# Editing a minibinder against NsrR

The starting design is a 93-residue minibinder that rests three helices against NsrR, an Rrf2-like transcriptional regulator from Alphaproteobacteria. Nothing here is measured; every structure and effect on binding is computed.

Target: MKITQFTDFSIRLLIYLSRHRDRVVTVREVAEYYDISAEHLKKIVRSLADLGHVQTVRGKHGGLRLGREPRDIALGHLFRQQENLALLPCHEPCDTCPIVECKLRSLVDNALMAFLAVFDGKTLADVI

Starting design: QRSRGLSRKERVLLRILEWVARSDESNENKARRYILYAIIGLQSGYGVSDALLRVLDEALDRVATTPAARRAAAEAKRMVRALRAEFRRAARR

Folding the sequences together gives this model.
């Protein structure tokens, strides 16, 4: 199991914005800070703006700012929004495995639920 | 009624939910599994219908036997619907 680069940079962007709340932040400055392509970061910004975690400000002095308080950005919810939770092919019950009552899938489910439970009750405020 | 109007993939999900309901697991674990599979369905492009959400709501209510569990179930129902709306927006195009 591997957290995607998209989720990793999403959280890093949110941390950066939470530390610079007194001003509008440009995509360029964040891209330079984390050494990631501006094109990739723009996709992340679009996704987080659609989720309401980032506010885009248009115009000559435009850029990014945090879209809600850090304590209101639930990490467990963010993981569920960003990560594909179908860890096994058979999480698609009708496509790859006909077994409905599968003990292996149940163990993987338990592991995933335990992983998410660590983040449930945690917010962006807990990692800044 | 229970399966009426559900897609083939939704009917398979319904059978999984029924299996969870009959399991020896705690009510808390059952609720977590209901939510997990609902979210997987949303992510997998099942097209989780209002009919299936109604089944999920009833399943959550059935295992939510304390005031705290009932509050958690209400929050979970809102979360699943918010995610469905979000995934539908993302799937547009």
């Amino acid at each position: 199991m591997k957290i995607t680069q998209f989720t990793d940079f999403s959280i890093r962007l949110l941390i950066y914005l939470s530390r610079h709340r007194d001003r509008v932040v440009t995509v360029r400055e964040v891209a330079e800070y984390y050494d990631i392509s501006a094109e990739h970061l723009k996709k992340i910004v679009r996704s987080l703006a659609d989720l309401g975690h980032v506010q885009t400000v248009r115009g000559k002095h435009g850029g990014l700012r945090l879209g809600r308080e850090p304590r209101d950005i639930a990490l467990g919810h963010l993981f569920r929004q960003q990560e594909n939770l179908a860890l096994l092919p058979c999480h698609e019950p009708c496509d790859t495995c006909p077994i409905v009552e599968c003990k292996l899938r149940s163990l993987v489910d338990n592991a995933l639920m335990a992983f998410l439970a660590v983040f449930d009750g945690k917010t962006l405020a807990d990692v800044i | 009624q229970r399966s009426r109007g559900l897609s083939r993939k939704e009917r398979v999900l319904l059978r999984i939910l029924e299996w969870v309901a009959r399991s020896d697991e705690s009510n808390e674990n059952k609720a977590r599994r209901y939510i997990l599979y609902a979210i997987i369905g949303l992510q997998s492009g099942y097209g989780v219908s209002d009919a299936l959400l109604r089944v999920l709501d009833e399943a959550l209510d059935r295992v939510a036997t304390t005031p705290a569990a009932r509050r958690a179930a209400a929050e979970a129902k809102r979360m699943v619907r918010a995610l469905r709306a979000e995934f539908r927006r993302a799937a547009r195009r």

Binder helix 2 lies across the target's Leu85, His91, Asp109 and Met113. Helix 1 faces the target loop around Pro93 and Glu101, while helix 4 meets target His77, Arg80 and Gln81. Each edit is made to the working design, the best binder so far.

## Design 1

Q: Binder Tyr46, in a loop, rests on target Pro93. Does editing tyrosine 46 to leucine tighten or loosen predicted binding?

A: Neither; it is predicted to bind about as well, and the working design stays. Leucine only grazes the proline, suggesting this contact matters little.

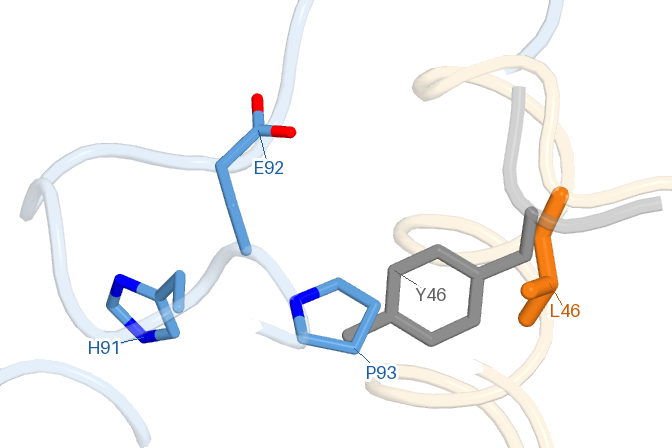
Tyrosine 46 to leucine near target Pro93, with the old side chain gray, the new orange and target residues blue. Throughout, dashed lines are the polar contacts of just the one model drawn; the discussion ignores those that don't recur across predictions.

## Design 2

Q: Binder Glu86, on helix 4, touches target Leu51. Does glutamate 86 to aspartate compromise modelled binding?

A: No, predicted binding is intact. Aspartate adds hydrogen bonds to target His77 and Gln81, but these bring no clear gain, and the edit is dropped.

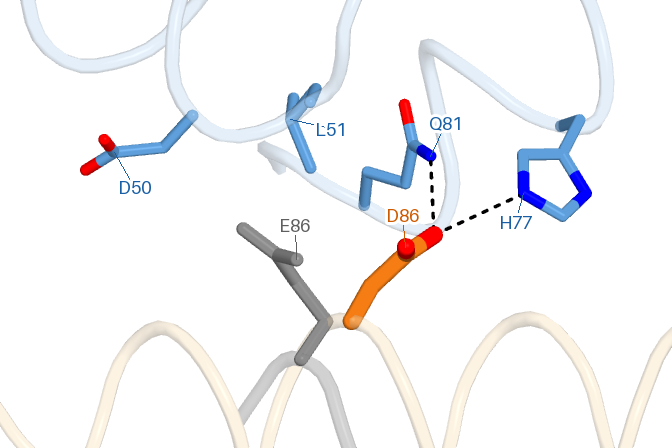
Glutamate 86 to aspartate near target Leu51, His77 and Gln81.

## Design 3

Q: Binder Arg32, on helix 2, lies against target Met113. Would arginine 32 to leucine improve the design?

A: No, it is a predicted setback, and the binder cannot be placed reliably. Leucine might seem suited to a methionine, so that contact does not explain the result.

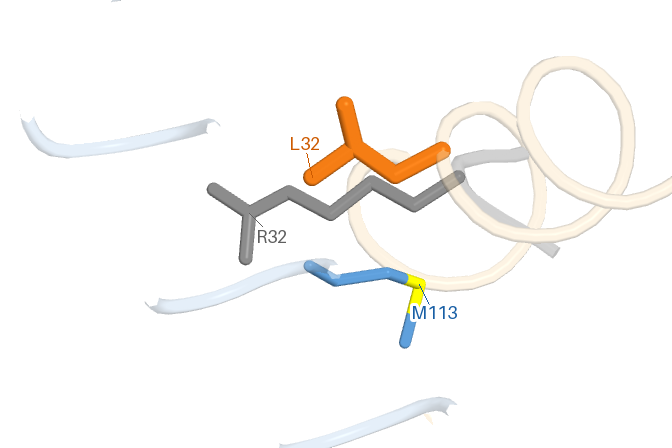
Arginine 32 to leucine, overlaid on the earlier pose, near target Met113.

## Design 4

Q: Binder Leu36, on helix 2, sits among target Leu85, Asp109 and Leu112, while binder Phe87 grazes target Arg80 and Gln81. Would leucine 36 to valine with phenylalanine 87 to leucine weaken predicted binding?

A: Yes, the pair is expected to bind less well, with an uncertain pose. Valine may fall short of the target leucines, though neither edit is tested alone.

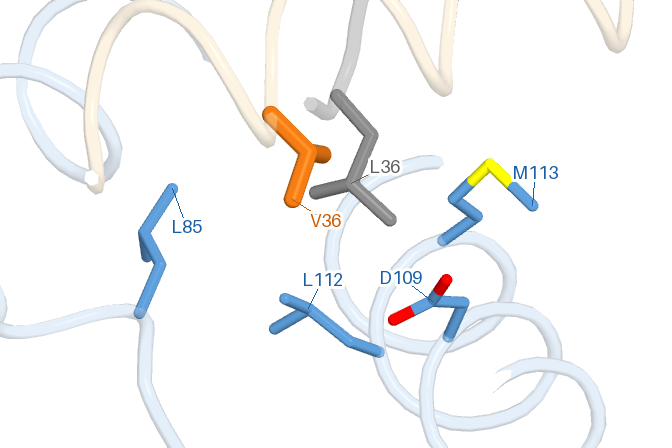
Leucine 36 to valine near target Leu85, Asp109 and Leu112.

## Design 5

Q: Binder Arg32 touches target Met113, and binder Leu83, on helix 4, touches target His77 and Gln81. Does arginine 32 to lysine with leucine 83 to glutamate make modelled binding tighter or looser?

A: Looser, the prediction says, with no dependable pose. Lysine keeps the charge but changes the shape, and glutamate puts charge where leucine packed; either could be responsible.

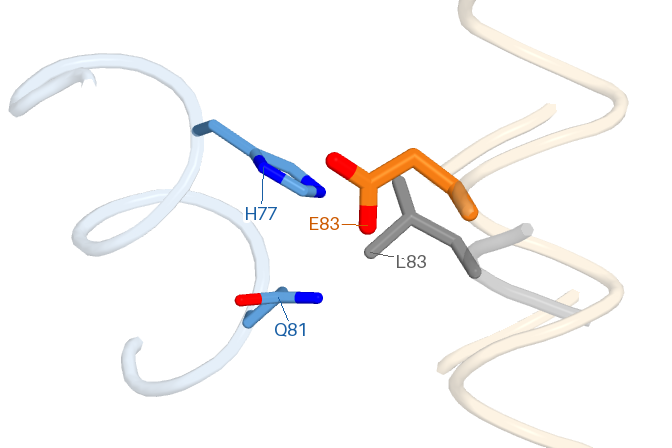
Leucine 83 to glutamate near target His77 and Gln81.

## Design 6

Q: Binder Arg32 and Arg33 both touch target Met113. The latter also meets target Ser106, salt-bridges to Asp109 and hydrogen-bonds to Asn110. Does arginine 32 to methionine with arginine 33 to threonine compromise predicted binding?

A: Yes, computed binding suffers, and the placement is unclear. Short, neutral threonine cannot form the salt bridge, a plausible cause, though methionine may contribute.

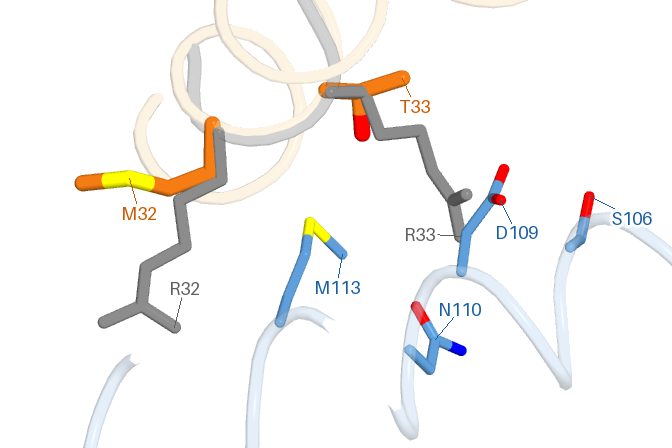
Arginine 32 to methionine and arginine 33 to threonine, overlaid on the earlier pose, near target Asp109 and Met113.

## Design 7

Q: Binder Lys9, on helix 1, has no lasting contact, while binder Ser44, on helix 2, hydrogen-bonds to target Glu92. Would lysine 9 to leucine with serine 44 to glutamine be an improvement?

A: No, a modelled setback, without a trustworthy pose. Glutamine may crowd the target loop, or the lost positive charge may matter.

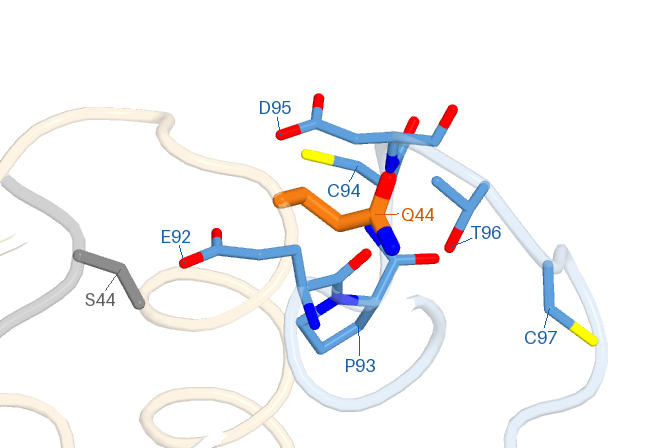
Serine 44 to glutamine, overlaid on the earlier pose, near target Glu92 and Pro93.

## Design 8

Q: Binder Ile16, on helix 1, just brushes target Val100 and Arg105. Would isoleucine 16 to tyrosine be expected to bind less well?

A: No, it is predicted to bind better, and becomes the working design. Tyrosine lies against target Arg105 and hydrogen-bonds to the backbone of target Cys90. The ring probably fills spare room, outweighing contacts lost by binder Arg33 and Tyr37.

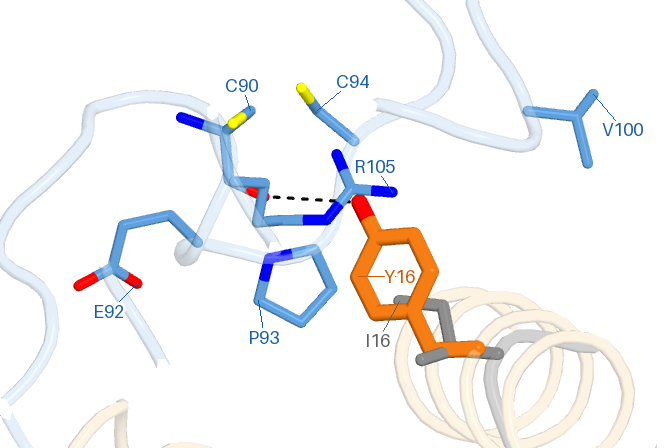
Isoleucine 16 to tyrosine near target Cys90, Val100 and Arg105.

## Design 9

Q: On helix 2, binder Ile35 makes no consistent contact, while binder Ile39 touches target Arg80 and Leu85. Does isoleucine 35 to glutamate with isoleucine 39 to threonine tighten or loosen modelled binding?

A: Predicted binding is far tighter, and both edits join the working design. Both residues touch target Arg80, and glutamate forms a salt bridge with it. Charge pairing is a likely reason, but the edits' effects cannot be separated.

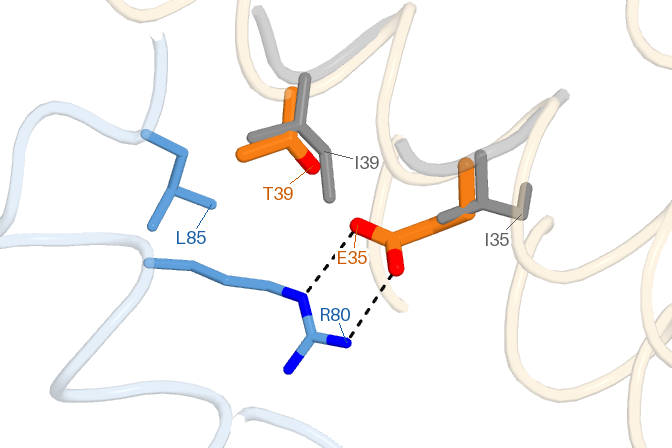
Isoleucine 35 to glutamate and isoleucine 39 to threonine near target Arg80 and Leu85.

## Design 10

Q: Binder Arg8, on helix 1, salt-bridges to target Asp95, and binder Leu83 rests on target His77, Arg80 and Gln81. Does arginine 8 to lysine with leucine 83 to glycine compromise computed binding?

A: Yes, predicted binding is severely compromised. Neither new residue holds a contact, and binder Phe87 leaves target Gln81. Both edits may cost something, and flexible glycine could also loosen helix 4.

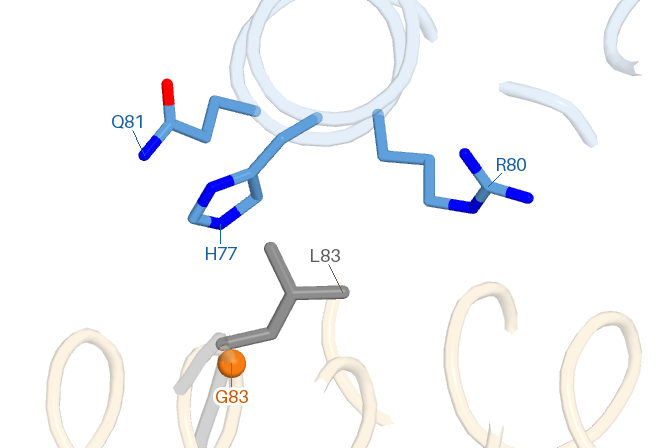
Leucine 83 to glycine near target His77, Arg80 and Gln81.

## Design 11

Q: Binder Leu36 nestles against target Leu85, Asp109 and Leu112. Would leucine 36 to aspartate improve the design?

A: No, it is a large predicted setback, with no reliable placement. Aspartate would probably bury a charge among leucines while repelling target Asp109.

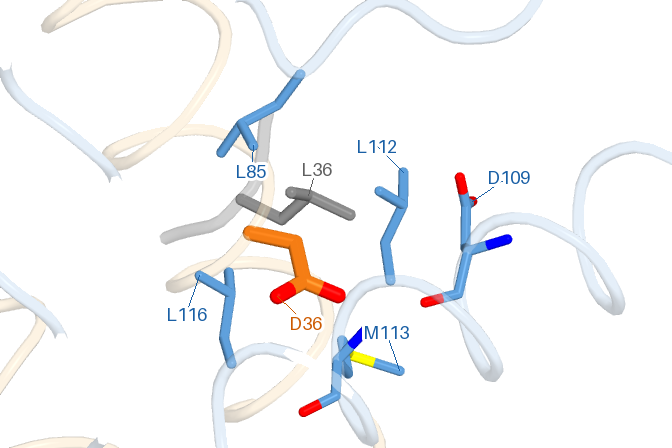
Leucine 36 to aspartate, overlaid on the earlier pose, near target Leu85, Asp109 and Leu112.

## Design 12

Q: Binder Glu35 pairs with target Arg80, and binder Ile40, also on helix 2, touches target Leu85, Ala86 and His91. Would glutamate 35 to tyrosine with isoleucine 40 to phenylalanine weaken predicted binding?

A: Yes, it is expected to bind far less well. Tyrosine trades the salt bridge for a hydrogen bond, phenylalanine exchanges target Ala86 for Leu112, and binder Tyr16 loses its backbone bond. Lost charge, added bulk or both may be responsible.

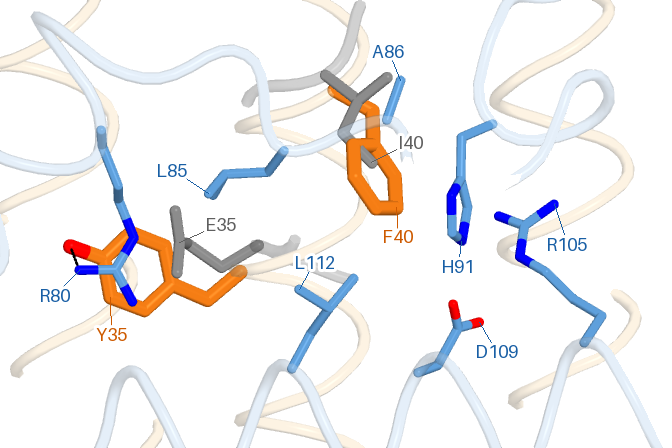
Glutamate 35 to tyrosine and isoleucine 40 to phenylalanine near target Arg80, Leu85 and His91.

## Design 13

Q: Binder Tyr16 touches target Arg105 and hydrogen-bonds to the target's Cys90 backbone. Does tyrosine 16 to phenylalanine make modelled binding tighter or looser?

A: Neither; predicted binding is similar, so tyrosine stays. Phenylalanine keeps the packing without the hydrogen bond, suggesting the ring matters more than the hydroxyl.

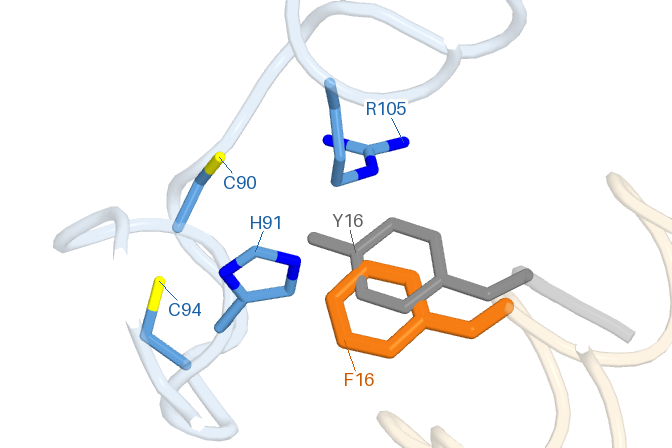
Tyrosine 16 to phenylalanine near target Cys90 and Arg105.

## Design 14

Q: Binder Val12, on helix 1, touches target Pro93 and Cys94. Does valine 12 to arginine compromise computed binding?

A: It doesn't; it greatly strengthens predicted binding and is carried forward. Arginine lies along target Pro98 and Val100, binder Arg15 also reaches that valine, and binder Tyr16 shifts its backbone bond to target Ser106. The long side chain may seat helix 1 better against the loop.

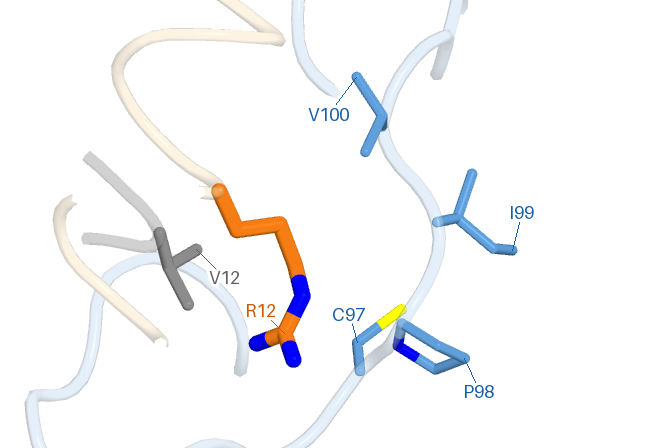
Valine 12 to arginine near target Pro98 and Val100, with the old binder overlaid on the new pose.

## Design 15

Q: Binder Lys9 now hydrogen-bonds to the backbone of target Glu92 and Pro93, while binder Leu36 touches target Asp109 and Leu112. Would lysine 9 to arginine with leucine 36 to glutamine be an improvement?

A: No, a major predicted setback. Arginine touches the proline but loses both bonds, and binder Arg12 loses its packing. Glutamine bonds to the backbone of target Asp109 and Met113, perhaps too little return for burying a polar group. Either edit could be responsible.

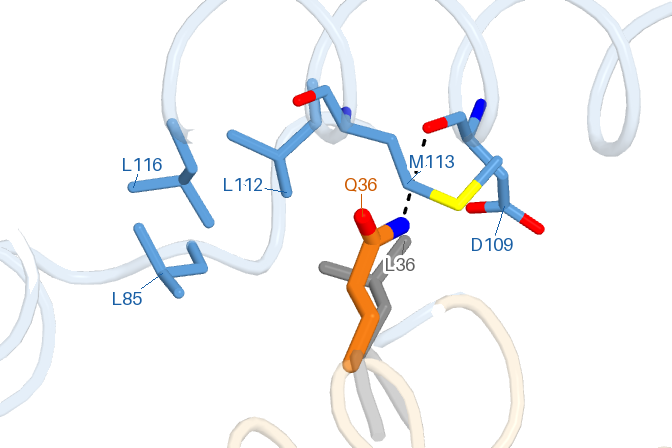
Leucine 36 to glutamine near target Asp109, Leu112 and Met113.

## Design 16

Q: Binder Trp19, on helix 1, covers target Glu101, Cys102 and Lys103, hydrogen-bonding to the glutamate. Would tryptophan 19 to lysine be expected to bind less well?

A: Yes, far less well in the prediction. Despite their opposite charges, lysine hardly meets target Glu101, and binder Arg12 slips toward target Pro93. The broad ring probably steadies this part of the interface.

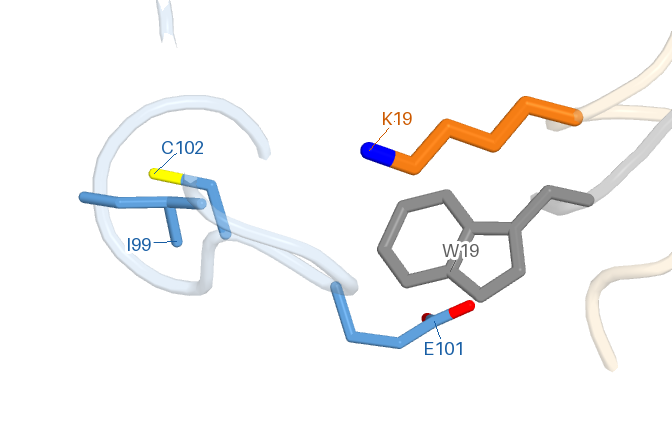
Tryptophan 19 to lysine near target Glu101 and Cys102, with the old binder overlaid on the new pose.

## Design 17

Q: Binder Leu13 lightly brushes target Arg105. Does leucine 13 to proline tighten or loosen modelled binding?

A: Predicted binding is looser. Proline makes no lasting contact, and binder Lys9 and Tyr16 each lose a bond to the target backbone, although new bonds form elsewhere. Lacking a backbone NH, proline likely distorts helix 1.

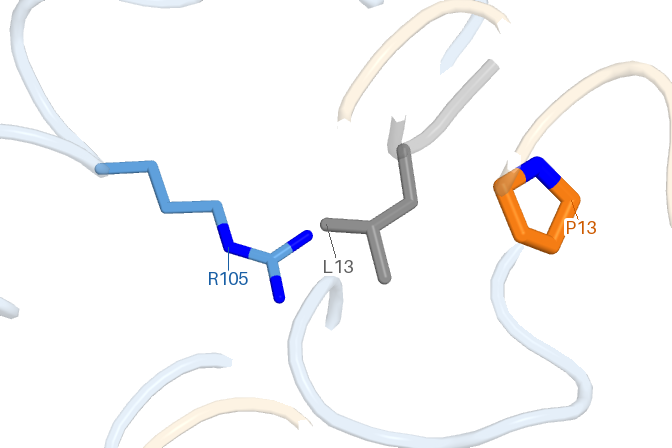
Leucine 13 to proline near target Arg105.

## Design 18

Q: Binder Tyr16 engages target Arg105, Ser106 and Asp109, while binder Ile40 touches target Leu85 and His91. Does tyrosine 16 to histidine with isoleucine 40 to methionine compromise computed binding?

A: Yes, predicted binding falls sharply. Histidine hydrogen-bonds to target Arg105, and methionine keeps isoleucine's partners. Binder Arg12 leaves its packing site, pairing with target Asp95 but nearing the like-charged target Arg105. That rearrangement, from either edit, may explain the loss.

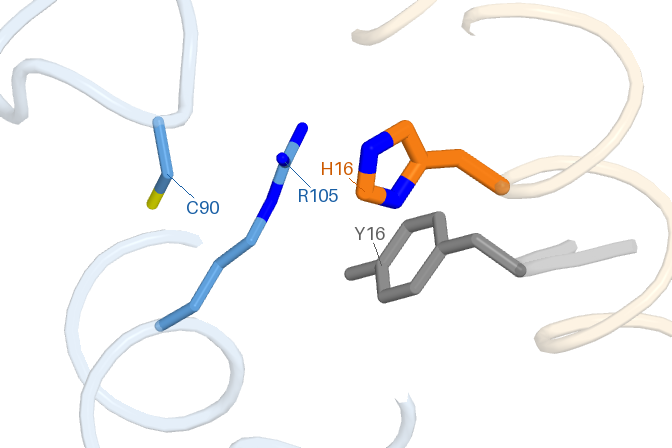
Tyrosine 16 to histidine near target Cys90 and Arg105, with the old binder overlaid on the new pose.

## What the predictions favor

Design 14 ranks best overall, with a confidently modelled interface and far better predicted binding than the start. It carries valine 12 to arginine, isoleucine 16 to tyrosine, isoleucine 35 to glutamate and isoleucine 39 to threonine.

Final design: QRSRGLSRKERRLLRYLEWVARSDESNENKARRYELYATIGLQSGYGVSDALLRVLDEALDRVATTPAARRAAAEAKRMVRALRAEFRRAARR

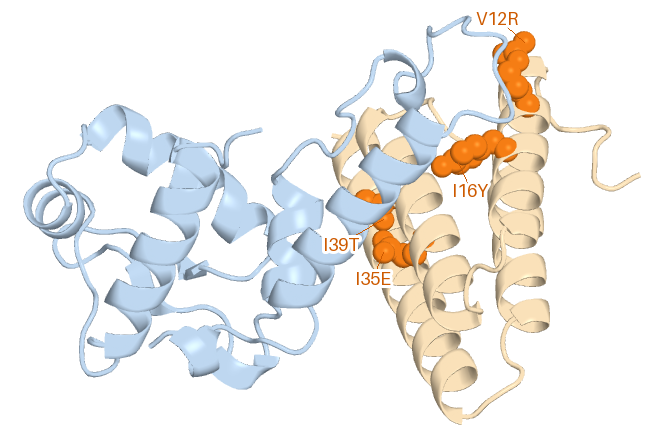
The final complex, with the target pale blue, the binder pale orange and side chains differing from the start as orange spheres.

On binder helix 1, the predictions favor a long arginine at 12 against target Pro98 and Val100, a tyrosine or phenylalanine ring at 16 against target Arg105, and tryptophan at 19 over target Glu101. On helix 2, they favor arginine at 32 and nonpolar leucine at 36.

Paired edits give less certain support to binder Glu35 and Thr39 beside target Arg80, binder Arg33 opposite target Asp109, and the binder's nonpolar Ile40 and Leu83. Binder positions 46 and 86 tolerate the edits tried. The predictions argue against charged or polar residues at 36, lysine at 19, and proline or possibly glycine within the contacting helices.